Mutations in an antibody Fv designed against a glutaredoxin domain-containing protein

The target is a glutaredoxin domain-containing protein from the flowering-plant group Pentapetalae. The site considered here comprises two helical segments, their adjoining loops and a small part of a strand.

Target sequence: MQVVKESSSMRMVGESRMESIYERVRLLVSGNAVVVFTMSGCCMCHVVKQLLFGLGVGPTIVELDRDVAGKEIHALLFQLAGDGQQQPVPAVFVGGKFLGGIETVMACHINGTLVPLLKQAGALWL

Starting Fv sequence: VH: QVQLQQSGAELAKPGASVNLSCKASGYTFTSFFMHWVKQRPGQGLEWIGYIYPGSGDTSYNQQFKDKATLTADKSSSTAYMQLSRLTYEDSSVYYCARLNRYKLSENSVKDVWGTGTTVTVSS VL: DVLMTQIPLSLPVSLGDQASISCRSSQNLVDDFGDNILEWYLQKPGQSPKLLIYKASNLQSGVPDRFSGSGSGTDFTLKISRVEAEDLGVYYCFQQLFLPYTFGSGTKLEIK

Binder residues are marked HC (heavy chain) or LC (light chain), and unmarked residues belong to the target. Numbering runs sequentially along each chain rather than following an antibody scheme. All structures are modeled, and all effects on binding are estimates that have not been tested experimentally.

Trial 1. Under HC Tyr50Phe, HC Leu104Val and LC Phe98Leu, predicted affinity falls below that of the starting design. These mutations remove a hydroxyl in CDR-H2, shorten an aliphatic side chain in CDR-H3 and remove an aromatic ring in CDR-L3. Neither design is placed reliably on the target, so contacts cannot explain the decline.

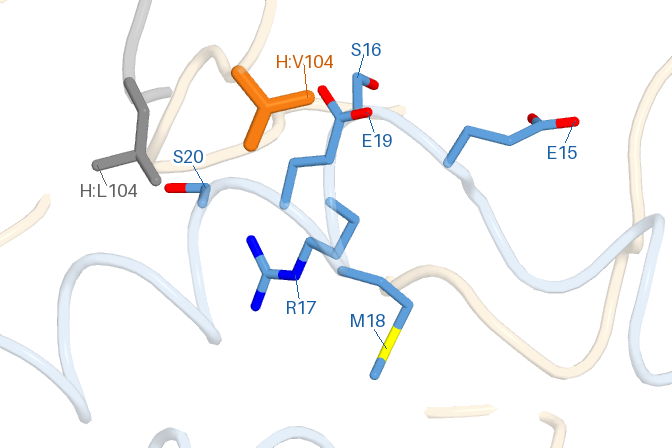
HC Leu104Val near target Glu15, Met18 and Glu19, with the old binder laid onto the new pose (old side chain gray, new orange, target residues blue). In every panel, a dashed line is a polar contact in that particular model; only those that persist from model to model count as bonds in the text.

Trial 2. The HC Ser31Arg variant is predicted to bind more loosely than the starting design. A small polar residue in CDR-H1 becomes long and cationic, but the binding mode remains uncertain and no contact can be held responsible.

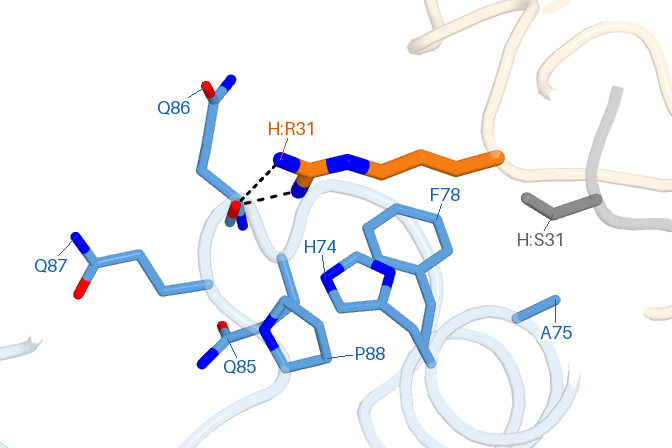
HC Ser31Arg with target residues including Ala75, Phe78 and Gln85.

Trial 3. Modeling estimates that HC Ser108Thr with LC Phe98Met diminishes binding. The former adds a methyl branch in CDR-H3, and the latter trades a CDR-L3 ring for a flexible thioether. There is again no dependable interface to interpret, and the starting design is retained.

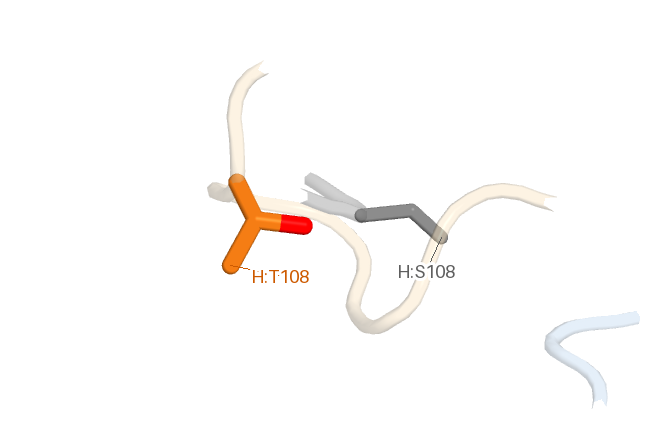
HC Ser108Thr, with the old binder laid onto the new pose and no target residue close enough to draw.

Trial 4. The combination of LC Asp32Thr and LC Phe33Trp is predicted to hurt binding. It removes a negative charge from CDR-L1 and enlarges the neighboring aromatic side chain. With the pose still unresolved, the cause is unknown, and neither mutation is kept.

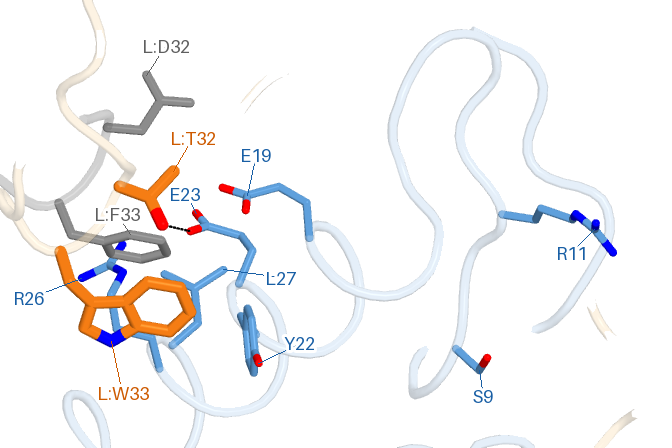
LC Asp32Thr and LC Phe33Trp with target residues including Tyr22, Glu23, Arg26 and Leu27.

Trial 5. Following HC Thr28Pro, the modeled complex is far more stable. The Fv now adopts a well-defined pose, in which this CDR-H1 proline rests against target Phe78. Proline offers a nonpolar ring suited to an aromatic partner and also restricts the loop backbone, and either property may underlie the gain. This variant becomes the best design so far.

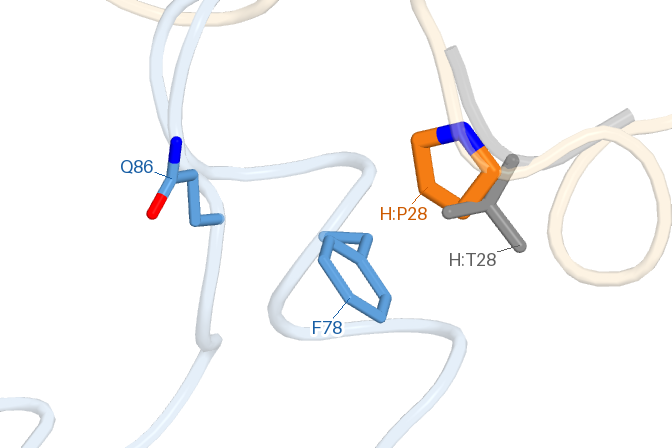
HC Thr28Pro with target Phe78 and Gln86.

Trial 6. Under HC Pro28Thr and HC Phe32Tyr, predicted affinity drops sharply. Beforehand, both CDR-H1 residues lie against target Phe78, and HC Phe32 also contacts Gln79. Afterward, no reliable pose remains. Reversing the proline mutation could account for the loss by itself, so the effect of the added tyrosine hydroxyl cannot be judged.

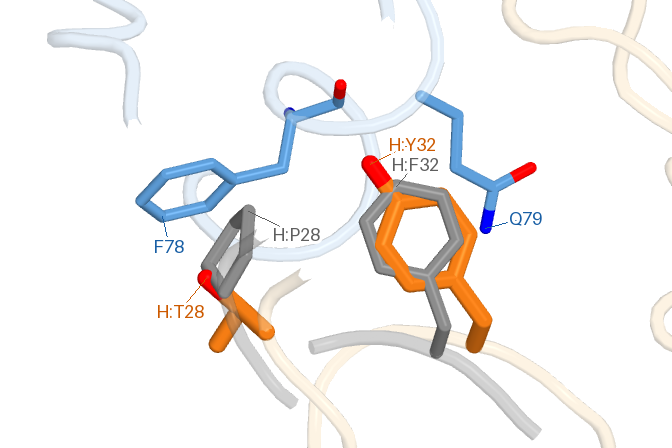
HC Pro28Thr and HC Phe32Tyr with target Phe78 and Gln79.

Trial 7. The HC Arg101Asn variant is expected to bind far more loosely than the best design so far. The CDR-H3 arginine forms a salt bridge with target Glu19, and without it the Fv has no settled placement. Asparagine is shorter and neutral, which suggests that this acidic part of the site calls for both reach and positive charge.

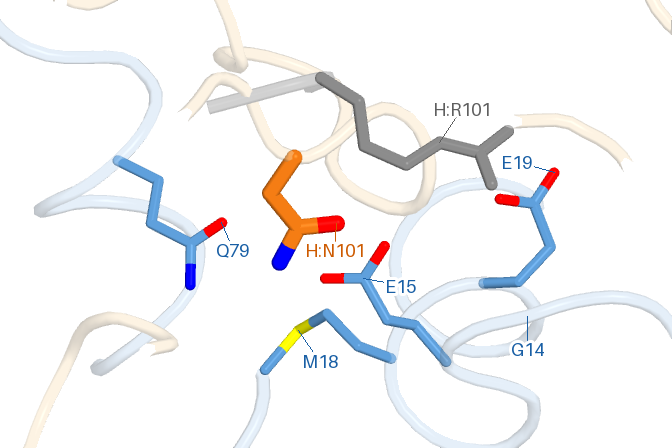
HC Arg101Asn laid onto the earlier design's pose, near target Gly14, Glu15 and Glu19.

Trial 8. Modeling estimates that LC Asp35Phe greatly diminishes binding. The CDR-L1 aspartate makes a salt bridge with target Arg26, whereas the variant cannot be positioned with confidence. Phenylalanine has no charge with which to pair with arginine, a plausible reason for the loss, although its bulk may also contribute.

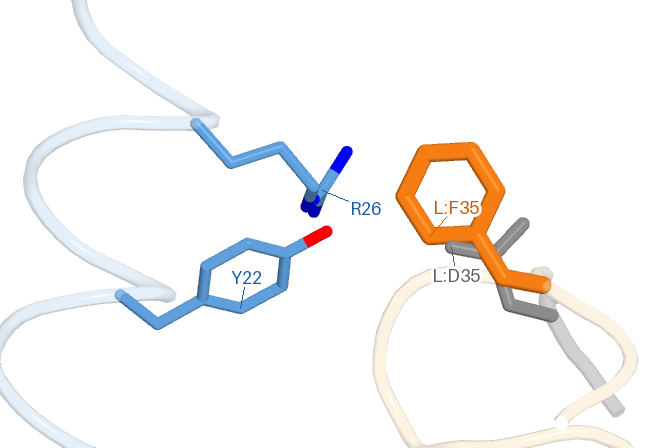
LC Asp35Phe with target Tyr22 and Arg26.

Trial 9. Combining HC Arg101Leu, LC Asp31Tyr and LC Gln96Met is predicted to hurt binding severely. Before mutation, LC Asp31 in CDR-L1 has no persistent partner, LC Gln96 in CDR-L3 only grazes target Glu15, and HC Arg101 pairs with Glu19. The variant lacks a defined pose. Loss of the salt bridge is the likeliest cause given trial 7, but the LC mutations are not ruled out.

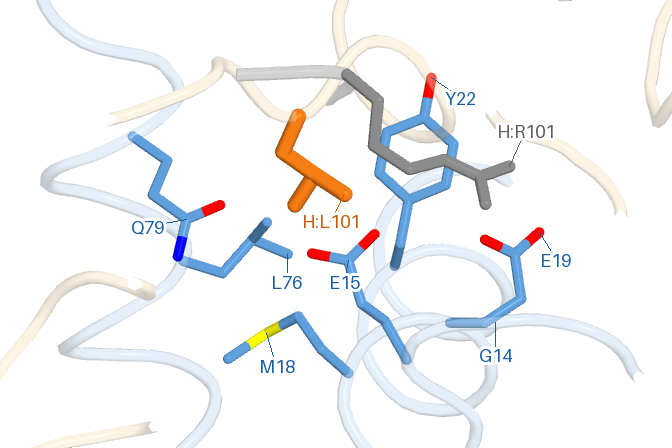
HC Arg101Leu laid onto the earlier design's pose, near target Glu15, Met18, Glu19 and Tyr22.

Trial 10. Following HC Pro28Thr and LC Phe33Leu, the modeled complex is much less stable. In the best design so far, the proline meets target Phe78, while LC Phe33 in CDR-L1 lies along helical residues Tyr22, Glu23, Arg26 and Leu27. No trustworthy pose survives the mutations. Leucine may cover that surface less well, but the proline reversal obscures any such effect.

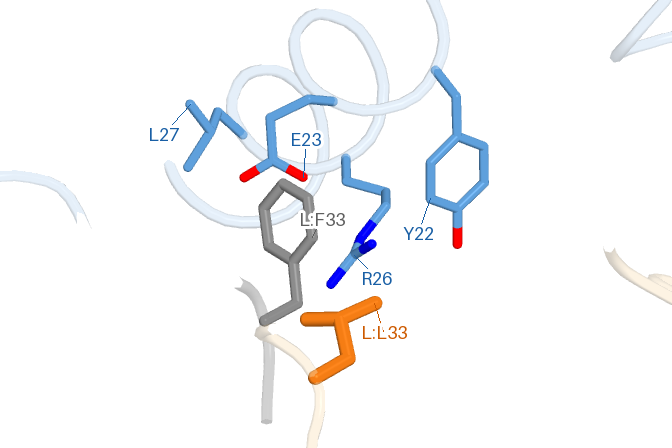
LC Phe33Leu with target Tyr22, Glu23, Arg26 and Leu27.

Trial 11. Under HC Val109Ser and LC Phe98Leu, predicted affinity rises substantially. In CDR-H3, the valine contacts target Gln79, Gly82 and Asp83 and shares a main-chain hydrogen bond with Ala81. The serine stays against Gln79, pairs with its main chain instead, and hydrogen-bonds to the backbone of Phe78. In CDR-L3, the leucine preserves the phenylalanine's contact with Arg11. Elsewhere, HC Tyr102 gains a hydrogen bond to the Glu19 backbone, and HC Leu104 leaves Phe93. A small hydroxyl-bearing residue plausibly suits the exposed backbone at a helix end, though neither mutation is tested alone. Both are carried forward.

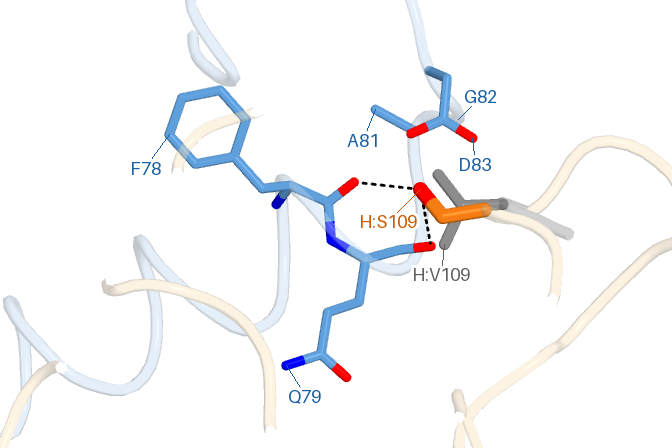
HC Val109Ser with target Phe78, Gln79, Ala81, Gly82 and Asp83.

Trial 12. The variant bearing HC Tyr50Asn and HC Asn100Asp is predicted to bind far more loosely than the best design so far. HC Tyr50 in CDR-H2 lies against target Glu15 and hydrogen-bonds to its backbone, while HC Asn100 in CDR-H3 bonds to the Gln79 backbone. After mutation the pose is indeterminate. Asparagine may be too short to replace tyrosine, and aspartate lacks the amide's hydrogen-bond donor, so either could be responsible.

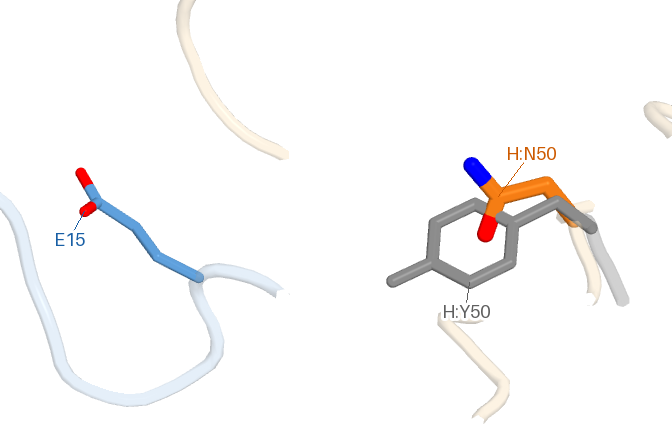
HC Tyr50Asn with target Glu15.

Trial 13. Modeling estimates that LC Asp35Thr strongly diminishes binding. The salt bridge with target Arg26 disappears, and threonine finds no lasting contact. HC Ser109 gains a hydrogen bond to Asp83, but HC Arg101 loses its packing against Glu15, HC Tyr102 its hydrogen bond to Glu15, and HC Ser108 its packing against Leu80. Since both a small polar residue and the aromatic one of trial 8 fare poorly, the missing negative charge is the probable common cause.

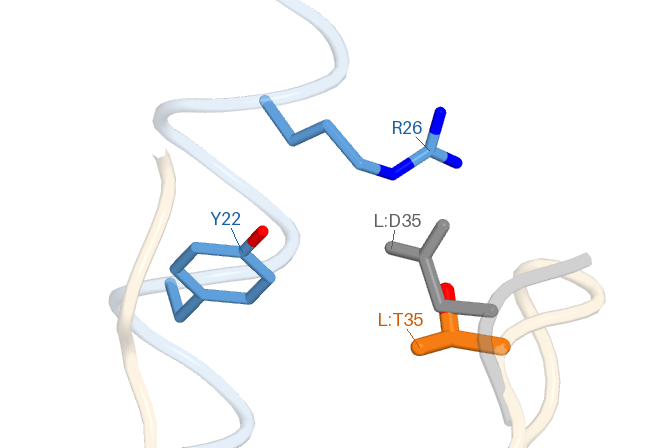
LC Asp35Thr with target Tyr22 and Arg26.

Trial 14. Together, LC Asn28Gln, LC Phe33Gly and LC Leu99Arg are predicted to hurt binding greatly. The Fv moves to a different pose. In CDR-L1, LC position 28 loses a marginal contact with target Arg11, and the phenylalanine's broad coverage of the Tyr22 helix gives way to a glycine that merely brushes Val115, Pro116 and Lys119. In CDR-L3, the leucine pairs with the Met12 main chain and rests on Val13 and Gly14, whereas arginine only skims Gln50, Phe53 and Gly54. Removing hydrophobic side chains probably undermines the earlier pose, but the individual effects are inseparable.

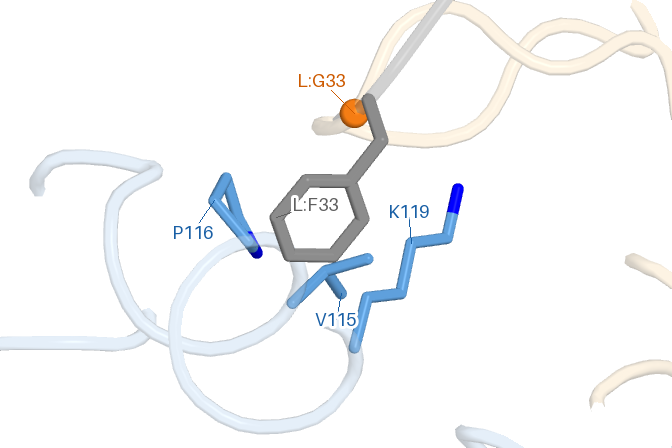
LC Phe33Gly with target Val115, Pro116 and Lys119, the old binder laid onto the new pose.

Trial 15. Following HC Ser31Ala, HC Ser108Ala and LC Leu97Phe, the modeled complex is more stable. HC Ala31 retains the serine's contacts with target Ala75 and Phe78 and its main-chain bond to Gln79. HC Ala108 gives up a hydrogen bond to the Leu80 backbone but stays against that residue. LC Phe97 in CDR-L3 keeps the main-chain bond with Gly14 and adds contact with Val13. LC Gln96 and LC Tyr101 gain hydrogen bonds to Glu15, while HC Tyr102 loses its packing and hydrogen bond with Glu19. Better matching of nonpolar surfaces may explain the gain, which cannot be assigned to one mutation. All three are carried forward.

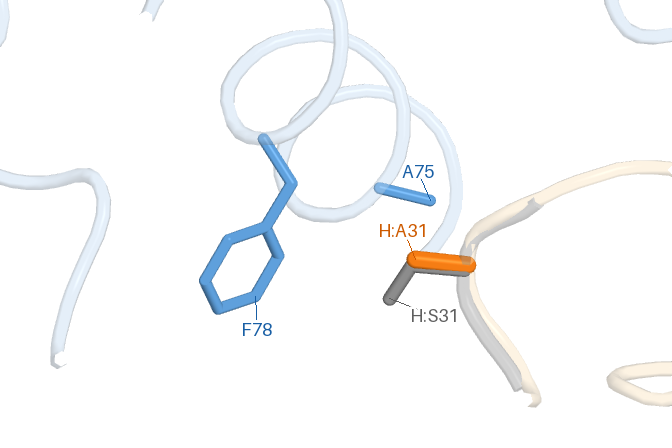
HC Ser31Ala with target Ala75 and Phe78.

Trial 16. Under HC Tyr27Arg, LC Asn28Asp and LC Leu98Glu, predicted affinity falls steeply. Where the CDR-H1 tyrosine scarcely reaches target Asp83, arginine forms a salt bridge with it, contacts Phe78 and bonds to the backbones of Phe78 and Gln85. However, neither new LC carboxylate finds a steady partner, and the main-chain bond from LC Asn28 to Arg11 is lost along with the LC Leu98 contacts with Arg11 and Val13. HC Tyr102 regains contact with Glu19 and HC Ser109 trades Gly82 packing for bonds to Ala81, but HC Arg101 loses its Glu19 salt bridge and Gly14 hydrogen bond. The losses around the Arg11 loop and Glu19 appear to outweigh the new contacts.

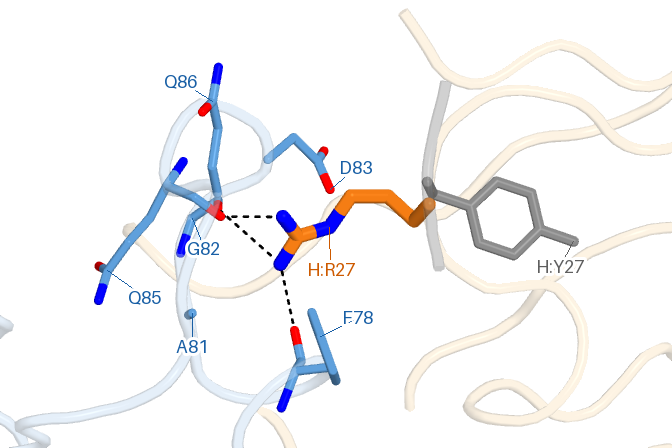
HC Tyr27Arg with target residues including Phe78, Asp83 and Gln85.

Trial 17. The variant bearing HC Tyr27Phe and HC Ala31Val is expected to bind more loosely than the best design so far. Local contacts do not explain this, since HC position 27 still only grazes target Asp83 and valine keeps the alanine's interactions with Ala75, Phe78 and Gln79. Farther away, HC Tyr52 leaves Met18, and the hydrogen bonds from LC Asn28 to Arg11 and LC Gln96 to Glu15 disappear. The bulkier valine may shift the Fv, though its effect is not isolated.

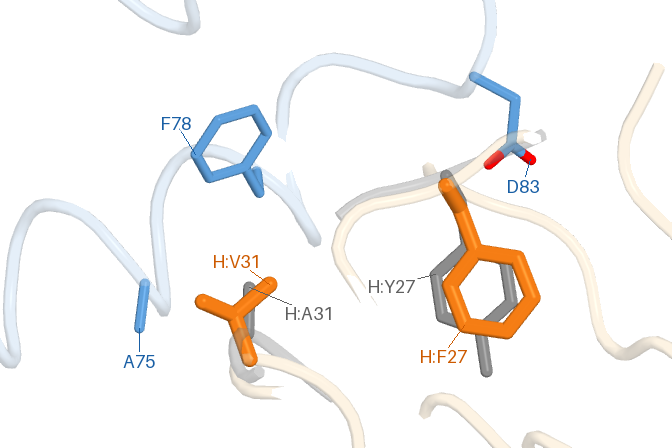
HC Tyr27Phe and HC Ala31Val with target Ala75, Phe78 and Asp83.

The best design overall is that of trial 15, which carries HC Thr28Pro, HC Ser31Ala, HC Ser108Ala, HC Val109Ser, LC Leu97Phe and LC Phe98Leu. Its interface is modeled with confidence, and it is predicted to bind far better than the starting design.

Final Fv sequence: VH: QVQLQQSGAELAKPGASVNLSCKASGYPFTAFFMHWVKQRPGQGLEWIGYIYPGSGDTSYNQQFKDKATLTADKSSSTAYMQLSRLTYEDSSVYYCARLNRYKLSENASKDVWGTGTTVTVSS VL: DVLMTQIPLSLPVSLGDQASISCRSSQNLVDDFGDNILEWYLQKPGQSPKLLIYKASNLQSGVPDRFSGSGSGTDFTLKISRVEAEDLGVYYCFQQFLLPYTFGSGTKLEIK

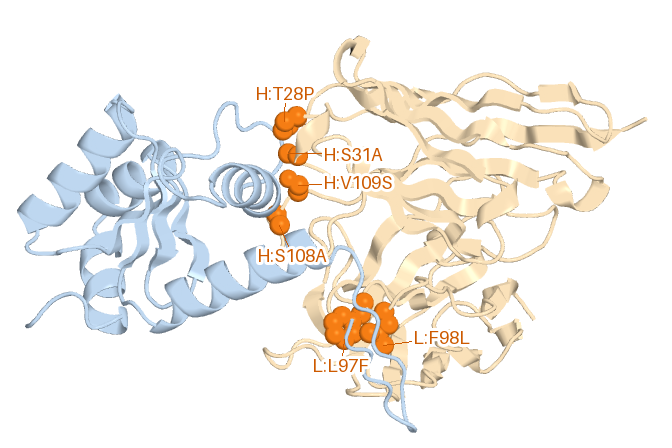
The whole final complex, with the target pale blue, the binder pale orange and side chains that differ from the start as orange spheres.

The predictions favor a binder that combines nonpolar packing at target Phe78 with charge pairing along the Tyr22 helix. Single mutations give the firmest support: proline at HC 28 against Phe78, arginine at HC 101 opposite Glu19, and aspartate at LC 35 opposite Arg26.

More tentatively, grouped mutations and modeled contacts favor alanine at HC 31 and HC 108, and serine at HC 109 and asparagine at HC 100 to bond with the target backbone around Gln79. They also favor tyrosine at HC 50 beside Glu15, phenylalanine at LC 33 along the helix, and hydrophobic residues at LC 97 to 99, where CDR-L3 pairs with the main chain of the Arg11 loop. HC Tyr102 and HC Leu104 span the two helical segments in the final model.

The predictions disfavor neutralizing the Glu19 or Arg26 partners, restoring threonine at HC 28 and, less certainly, enlarging HC 31 or placing charges at LC 98 or LC 99. They favor keeping both ends of the site engaged over adding contacts at one end at the expense of the other.